# Computed effects of sequence changes in a nanobody against an EF-hand protein

The target was an EF-hand domain-containing protein from *Stentor coeruleus*; EF-hands are helix-loop-helix motifs, many of which bind calcium. The binder was a nanobody of 122 residues, numbered sequentially along the chain. All structures here are models, and each effect on binding is a computed judgement, drawn from how a structure prediction model rated the interface, not a measurement.

Target sequence: MDNFTPEEIQQFNDINKALERGDLTRVNELFNLIDRNHNGTIESSEIKLMMEHMLGESASDEEVAGIILELDTNKNGVIDINEFIYLMKDKYGSN

Starting nanobody: QVQLQESGGGLVQAGGSLRLSCAKSGRASLIYAMGWFRQAPGKEREFVAAIRLYSGKTNYADSVKGRFTILRDKGMNTAYLQMNSLEPEDTAVYYCAARGIFAPYPERYSFWGQGTQVTVSS

Structure prediction before any mutation:
């Protein structure tokens, strides 16, 4: 799994600042940044990579599993784009 | 957006104890960690303690180890800072802070409370 490039880190930062303002227009871009193998789902390894590179801290498998449980509403162990969009609207939006 | 509200600050005598609370509210609930920073007059803001909400793993500044304890509630909406054996050098404004799972890099804490004053008299 490839590390994030500086350009990807900047894109990530811009999208997350928008999320903090309640702007959900770039949620698909966020999903695609995290979905490193572009298979249409976000897997535990991809969450772990994001946390370690974006948060600057090691992430235990327990922490990653907890985050997946928060995000994975259909309990299939991965997060698809529809779940992700739904959850981002639920967690950040009030639209 | 996440909103953080501190409470529990005040005046306490040296050797005493105080518990600070920080409640998070608002739309975003994808918070990975909560922590406390403090800023004394004429000094830069410094890290005090943090807790990772999904594991409970804690981290402390050396100056407070053994005296301060950071805790979380089970609902992951509130962090507490139990401050024991307080010293006059602990006098500062204490800020609650939070890190989102999608926090901008290299910024580590994106959400901040207004601060609560802790004053330790000798």
């Amino acid at each position: 799994m490839d590390n994030f490039t500086p350009e990807e880190i900047q894109q990530f930062n811009d999208i997350n600042k928008a999320l903090e303002r309640g702007d959900l227009t770039r949620v698909n871009e966020l999903f695609n940044l995290i979905d490193r193998n572009h298979n249409g789902t976000i897997e535990s390894s991809e969450i772990k990579l994001m946390m370690e590179h974006m948060l600057g801290e090691s992430a235990s498998d327990e922490e990653v599993a907890g985050i997946i449980l928060e995000l994975d509403t259909n309990k299939n162990g991965v997060i698809d784009i529809n779940e992700f969009i739904y959850l981002m609207k639920d967690k950040y939006g009030s639209n | 957006q996440v909103q953080l509200q501190e409470s529990g600050g005040g005046l306490v005598q040296a050797g005493g104890s105080l518990r600070l609370s920080c409640a998070k509210s608002g739309r975003a609930s994808l918070i990975y960690a909560m922590g406390w920073f403090r800023q004394a007059p004429g000094k830069e803001r410094e890290f005090v303690a943090a807790i990772r909400l999904y594991s409970g793993k804690t981290n402390y500044a050396d100056s407070v180890k053994g005296r301060f304890t950071i805790l979380r509630d089970k609902g992951m909406n509130t962090a507490y800072l139990q401050m024991n054996s307080l010293e006059p050098e602990d006098t500062a404004v204490y800020y609650c802070a939070a890190r989102g799972i999608f926090a901008p890099y290299p910024e580590r804490y994106s959400f901040w409370g207004q601060g609560t004053q802790v004053t330790v008299s000798s």

In the starting model, all three CDRs met the target. CDR3 placed F102 among target residues F12, L30, I34, M50, F84 and M88, a largely hydrophobic pocket. Binder R52 in CDR2 and R99 and R108 in CDR3 formed salt bridges with target E57, and R52 also paired with E63. Y54 lay over E63, G66, I67 and E70. In CDR1, R27 and L30 contacted K91 and Y92 near the target's C-terminus, while Y32 met M51, L55 and E63. This design was the first reference.

## 1. R52E and R99Y

The mutant carried R52E in CDR2 and R99Y in CDR3, and the pair was computed to be unfavorable. In the reference, both arginines formed salt bridges with target E57, and R52 also reached E63. Neither replacement could be placed reliably. A likely reason is charge: glutamate would repel the acidic patch and tyrosine cannot form a salt bridge. The two effects were not separated, and the reference was kept.

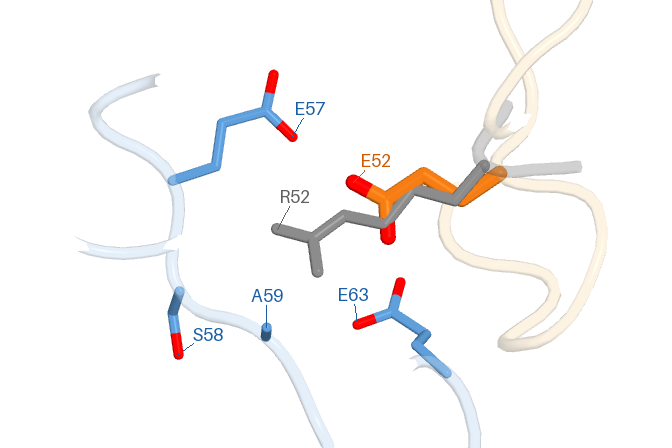
Close-up of R52E, with the old side chain in gray, the new one in orange and target residues E57, S58, A59 and E63 in blue. The close-ups each come from a single predicted structure, whose polar contacts are dashed; the text follows the consensus of the predictions, so the two can differ.

## 2. Y54→I

Y54→I, in CDR2, was computed to be neutral. Y54 had packed against target E63, G66, I67 and E70; I54 kept the first three, gained E62 and lost E70. The hydrogen bond from binder S29 to K91 also disappeared. Isoleucine is smaller but still hydrophobic, which may be why it served about as well here. The reference did not change.

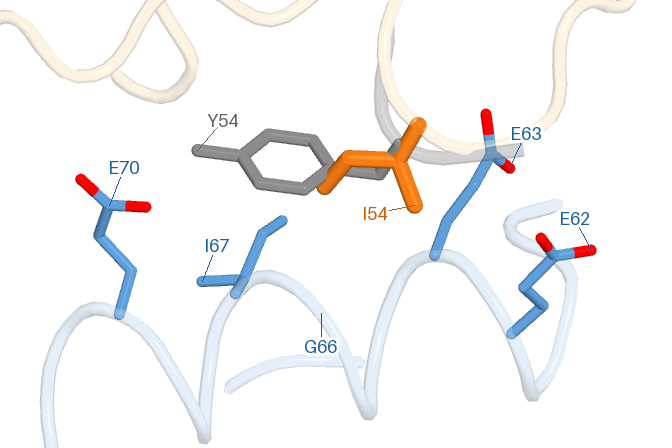
Close-up of Y54→I with target residues E62, E63, G66, I67 and E70.

## 3. R27→K and I101→V

With R27→K in CDR1 and I101→V in CDR3, affinity was expected to stay about the same. K27 remained at the target's C-terminal end, exchanging a hydrogen bond to the backbone of Y92 for one to the backbone of D90. V101 still packed on I67. Both changes preserved the character of the side chain, positive in one case and aliphatic in the other, consistent with the small effect. Neither was carried forward.

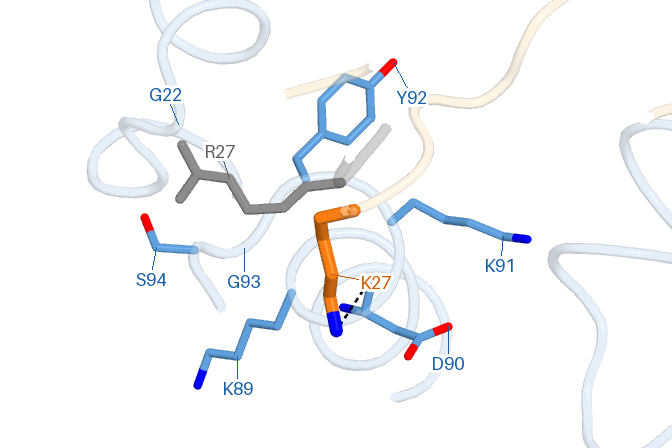
Close-up of R27→K with target residues G22, K89, D90, K91, Y92, G93 and S94.

## 4. S29→T and R99→N

The next mutant combined S29→T in CDR1 with R99→N in CDR3; no clear effect was predicted. That is surprising from the contacts alone. T29 lost the hydrogen bond to K91, and N99 had no lasting contact where R99 had bridged to E57 and bonded to the backbone of L55. The whole binder shifted, so other contacts may have compensated, but the model does not show which. The reference stood.

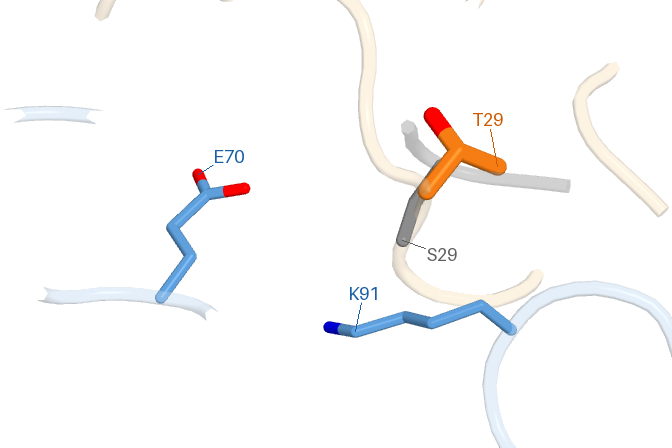
Close-up of S29→T with target residues E70 and K91.

## 5. L30→Y and S110→D

L30→Y in CDR1 and S110→D in CDR3 were introduced together, and the predicted effect was positive. L30 had packed on L71, K91 and Y92; Y30 packed on L87, D90 and K91 and added a hydrogen bond to D90. S110 had bonded to E20, whereas D110 formed a salt bridge with K91. Matching an acid to a lysine is a plausible source of the gain, as is tyrosine's added polar contact, but the pose also moved and the shares are unknown. Both changes entered the reference.

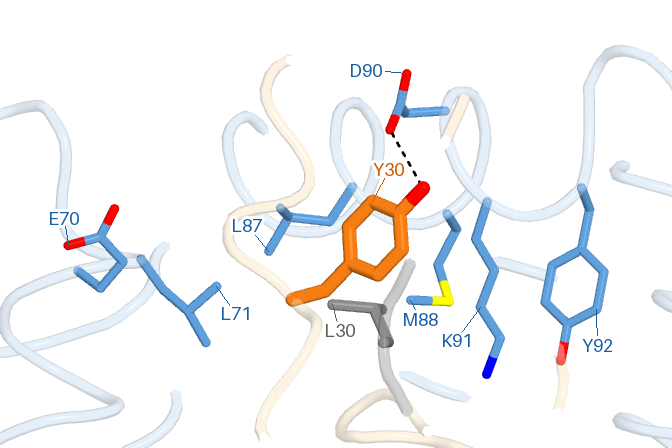
Close-up of L30→Y with target residues E70, L71, L87, M88, D90, K91 and Y92.

## 6. A28→Y and F102→L

A28→Y in CDR1 and F102→L in CDR3 were together expected to reduce affinity greatly. Position 28 made only slight contact with D90 before and after. F102, by contrast, had filled a pocket formed by I34, I47, M50, L71, F84 and M88, and L102 kept only M50, F84 and M88. The smaller, non-aromatic side chain probably filled the pocket less well, though a cost from Y28 cannot be excluded. The reference was retained.

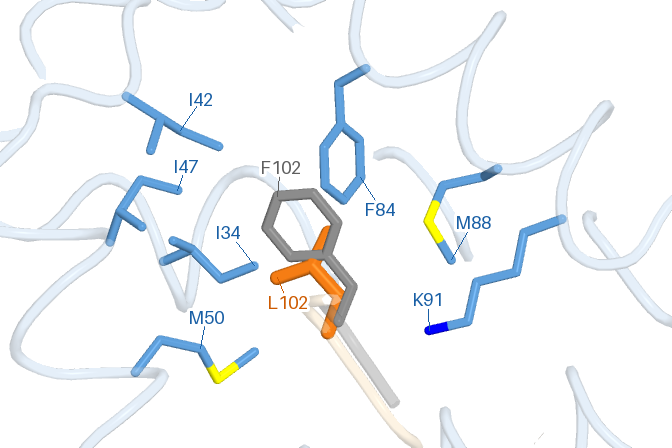
Close-up of F102→L with target residues I34, I42, I47, M50, F84, M88 and K91.

## 7. P104→G

P104→G, a single change in CDR3, was computed to be favorable. P104 had packed on N16; G104 instead made a backbone hydrogen bond to it. Elsewhere, binder R27 gained a salt bridge with E70. Glycine's greater flexibility may have let the loop settle into this arrangement. G104 joined Y30 and D110 in the reference.

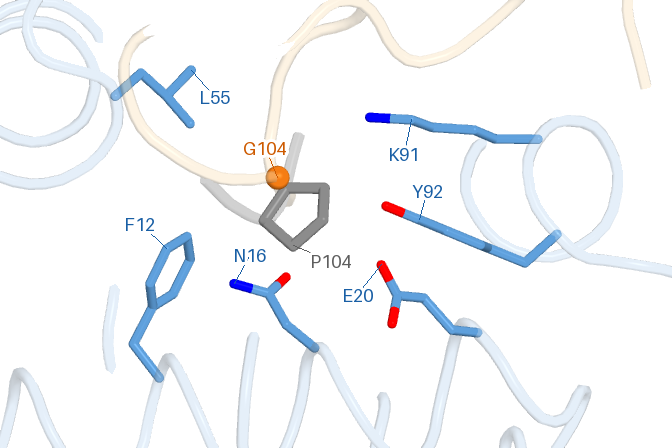
Close-up of P104→G with target residues F12, N16, E20, L55, K91 and Y92.

## 8. G100→P

For G100→P, also in CDR3, the predicted effect was negative. G100 had made a backbone hydrogen bond to K91; P100 packed on K91 without it. R27 also lost its contacts with E70. Proline restricts the backbone, which may have cost the loop its hydrogen bond. G100 therefore stayed.

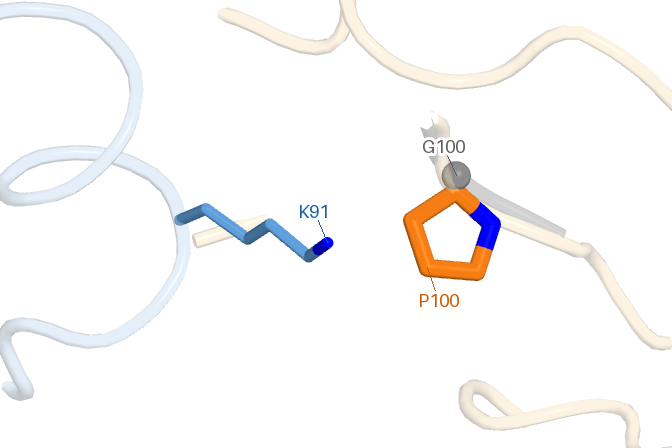
Close-up of G100→P with target residue K91.

## 9. Y30→A and G100→Q

A mutant with Y30→A in CDR1 and G100→Q in CDR3 was expected to have reduced affinity. Y30 had packed on D90 and K91; A30 touched L71 and L87 instead. Q100 replaced the backbone hydrogen bond to K91 with one from its side chain. Loss of tyrosine's large aromatic surface may have contributed, but the pair leaves the blame undivided. The reference was unchanged.

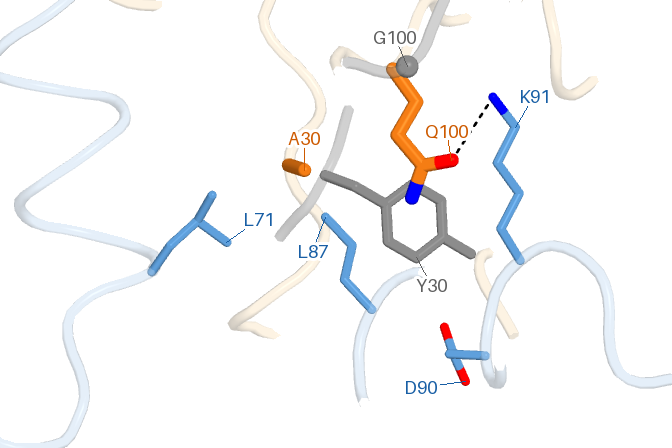
Close-up of Y30→A and G100→Q with target residues L71, L87, D90 and K91.

## 10. R52→N and F111→D

R52→N in CDR2, tested with F111→D in CDR3, gave a mutant computed to be strongly unfavorable. R52 had held E57 and E63 through salt bridges and bonded to the backbone of S58; N52 only grazed E63. D111 exchanged packing on K91 for a salt bridge with it. The uncharged asparagine could not replace the lost ionic contacts, a probable part of the penalty, although F111→D was not tested alone. Neither change was kept.

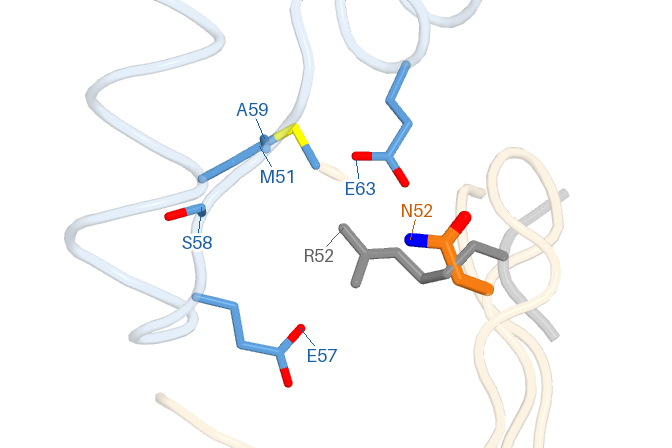
Close-up of R52→N with target residues M51, E57, S58, A59 and E63.

## 11. R27→V

Affinity was predicted to be essentially unaffected by R27→V in CDR1. R27 had formed a salt bridge with E70 and a hydrogen bond to its backbone. V27 gave these up and packed on Y86 and D90. New hydrophobic contact may have offset the lost charge pairing. R27 remained in the reference.

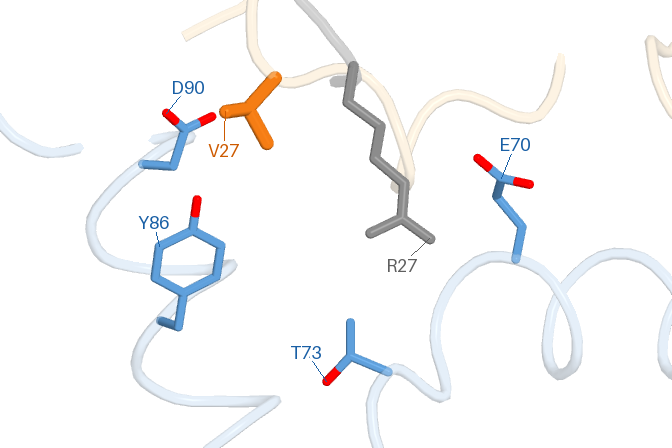
Close-up of R27→V with target residues E70, T73, Y86 and D90.

## 12. Y30→F and Y32→S

Two CDR1 tyrosines were altered, Y30→F and Y32→S, and a large loss of affinity was expected. F30 left D90 and K91 to pack on L71. Y32 had packed on M51, E57 and I67 and hydrogen-bonded to E57; S32 kept only packing on E57. Serine is far too small to cover the same surface, a likely contributor, but the changes were not separated. The reference kept both tyrosines.

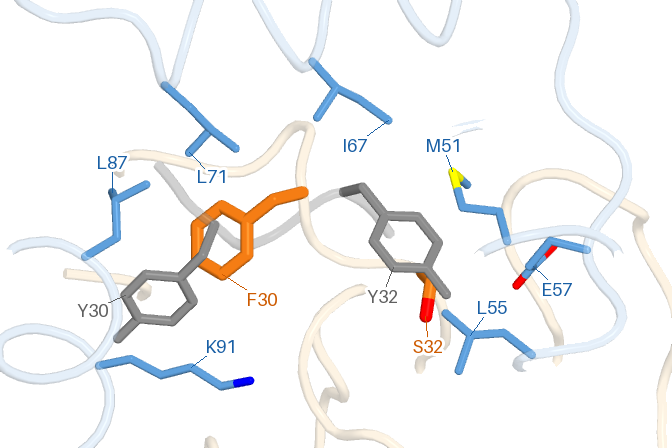
Close-up of Y30→F and Y32→S with target residues M51, L55, E57, I67, L71, L87 and K91.

## 13. Y105→K

Y105→K in CDR3 was computed to be unfavorable. Y105 had packed on N16 and E20, and K105 formed a salt bridge with E20 instead. The new charge pair evidently did not compensate in the model; lost aromatic packing is one possible reason. Y105 was retained.

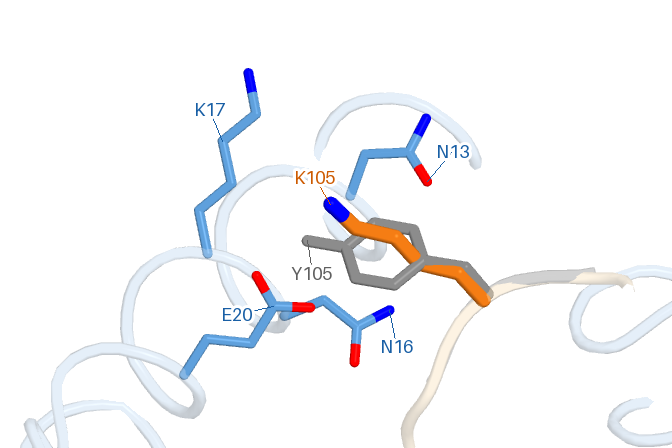
Close-up of Y105→K with target residues N13, N16, K17 and E20.

## 14. I101→Y and F102→E

With I101→Y and F102→E, neighbors in CDR3, the predicted effect was strongly negative. I101 had packed on M50, M51 and I67, and F102 had occupied the hydrophobic pocket. Neither new residue settled into a reliable position. Placing a charged glutamate among hydrophobic side chains is probably costly, while the contribution of Y101 remains unclear. The reference held.

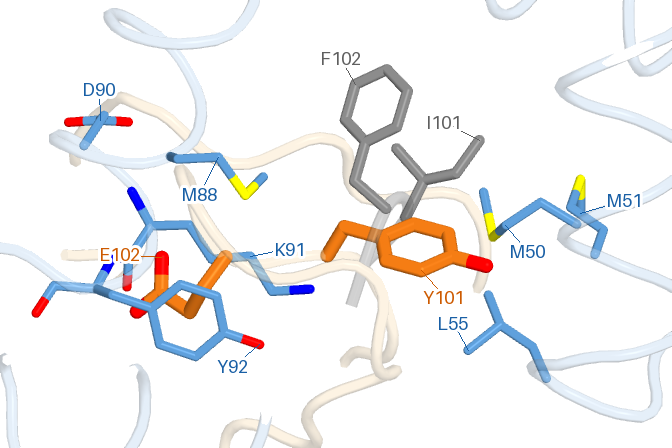
Close-up of I101→Y and F102→E, with the mutant laid onto the earlier design's pose and target residues M50, M51, L55, M88, D90, K91 and Y92.

## 15. Y30→E and R99→K

Y30→E in CDR1 and R99→K in CDR3 were jointly expected to reduce affinity. E30 still packed on K91 but lost D90. K99 preserved the salt bridge with E57 but not the hydrogen bond to the backbone of L55. Repulsion between E30 and nearby D90 may have contributed, but the model cannot apportion the loss. Neither change was adopted.

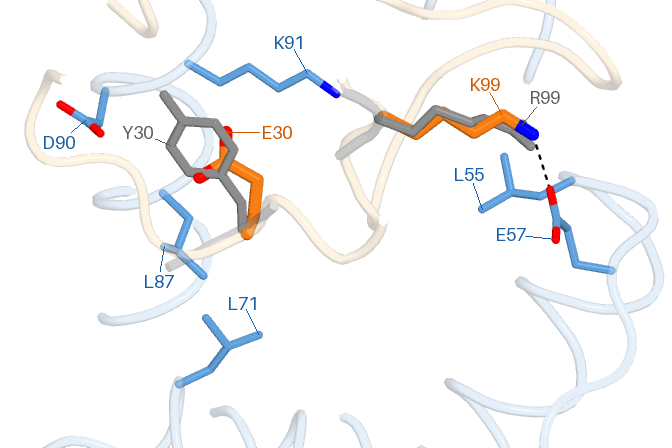
Close-up of Y30→E and R99→K with target residues L55, E57, L71, L87, D90 and K91.

## 16. I101→L and Y105→R

I101→L and Y105→R, both in CDR3, were together computed to be favorable. L101 kept its packing on M50 and M51 and its backbone hydrogen bond to K91, losing only I67. R105 exchanged packing on N16 and E20 for a salt bridge with E20. Because K105 had made the same kind of salt bridge without benefit, charge alone does not explain the gain. Both changes were carried into the reference.

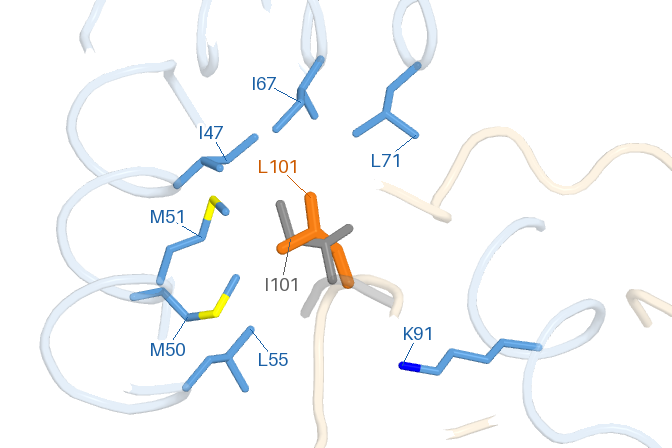
Close-up of I101→L with target residues I47, M50, M51, L55, I67, L71 and K91.

## The best design and what the target favors

The last reference was the best overall, combining L30→Y, I101→L, P104→G, Y105→R and S110→D. Its predicted improvement over the start was large, though confidence in the modelled interface was only moderate.

Final nanobody: QVQLQESGGGLVQAGGSLRLSCAKSGRASYIYAMGWFRQAPGKEREFVAAIRLYSGKTNYADSVKGRFTILRDKGMNTAYLQMNSLEPEDTAVYYCAARGLFAGRPERYDFWGQGTQVTVSS

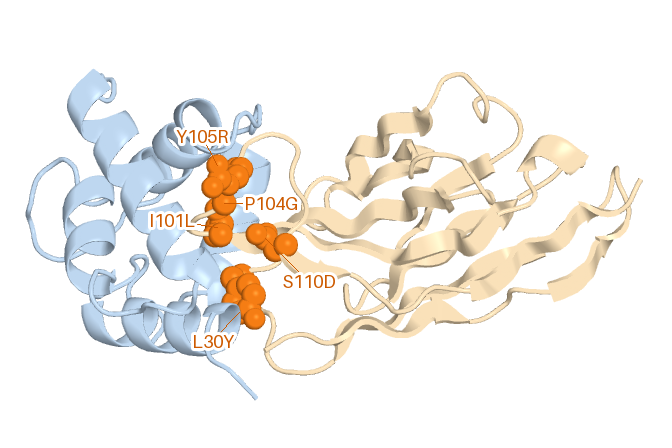
The whole final complex, with the target in pale blue, the binder in pale orange and the side chains that differ from the start as orange spheres.

The predictions favor a large aromatic side chain at binder position 102, in the pocket lined by I34, I47, M50, L71, F84 and M88; mutants with leucine or glutamate there fared much worse, though each carried a second change. Beside it, position 101 appears to suit aliphatic residues.

Target E57 and E63 call for positive charge, best supplied by R52. R99 also pairs with E57, but its importance is less certain, since one mutant lacking it was neutral. Y32 seems worth keeping for its broad contact with this region.

Around D90 and K91, tyrosine at 30 and aspartate at 110 came with a gain, and every later mutant that replaced Y30 did worse, always alongside another change. Glycine is favored at 104, and proline should be avoided at 100. At 105, lysine was unfavorable alone, while arginine succeeded only in combination, so a positive charge facing E20 is no guarantee. Positions 27 and 54 tolerated the substitutions tried and offer room for variation.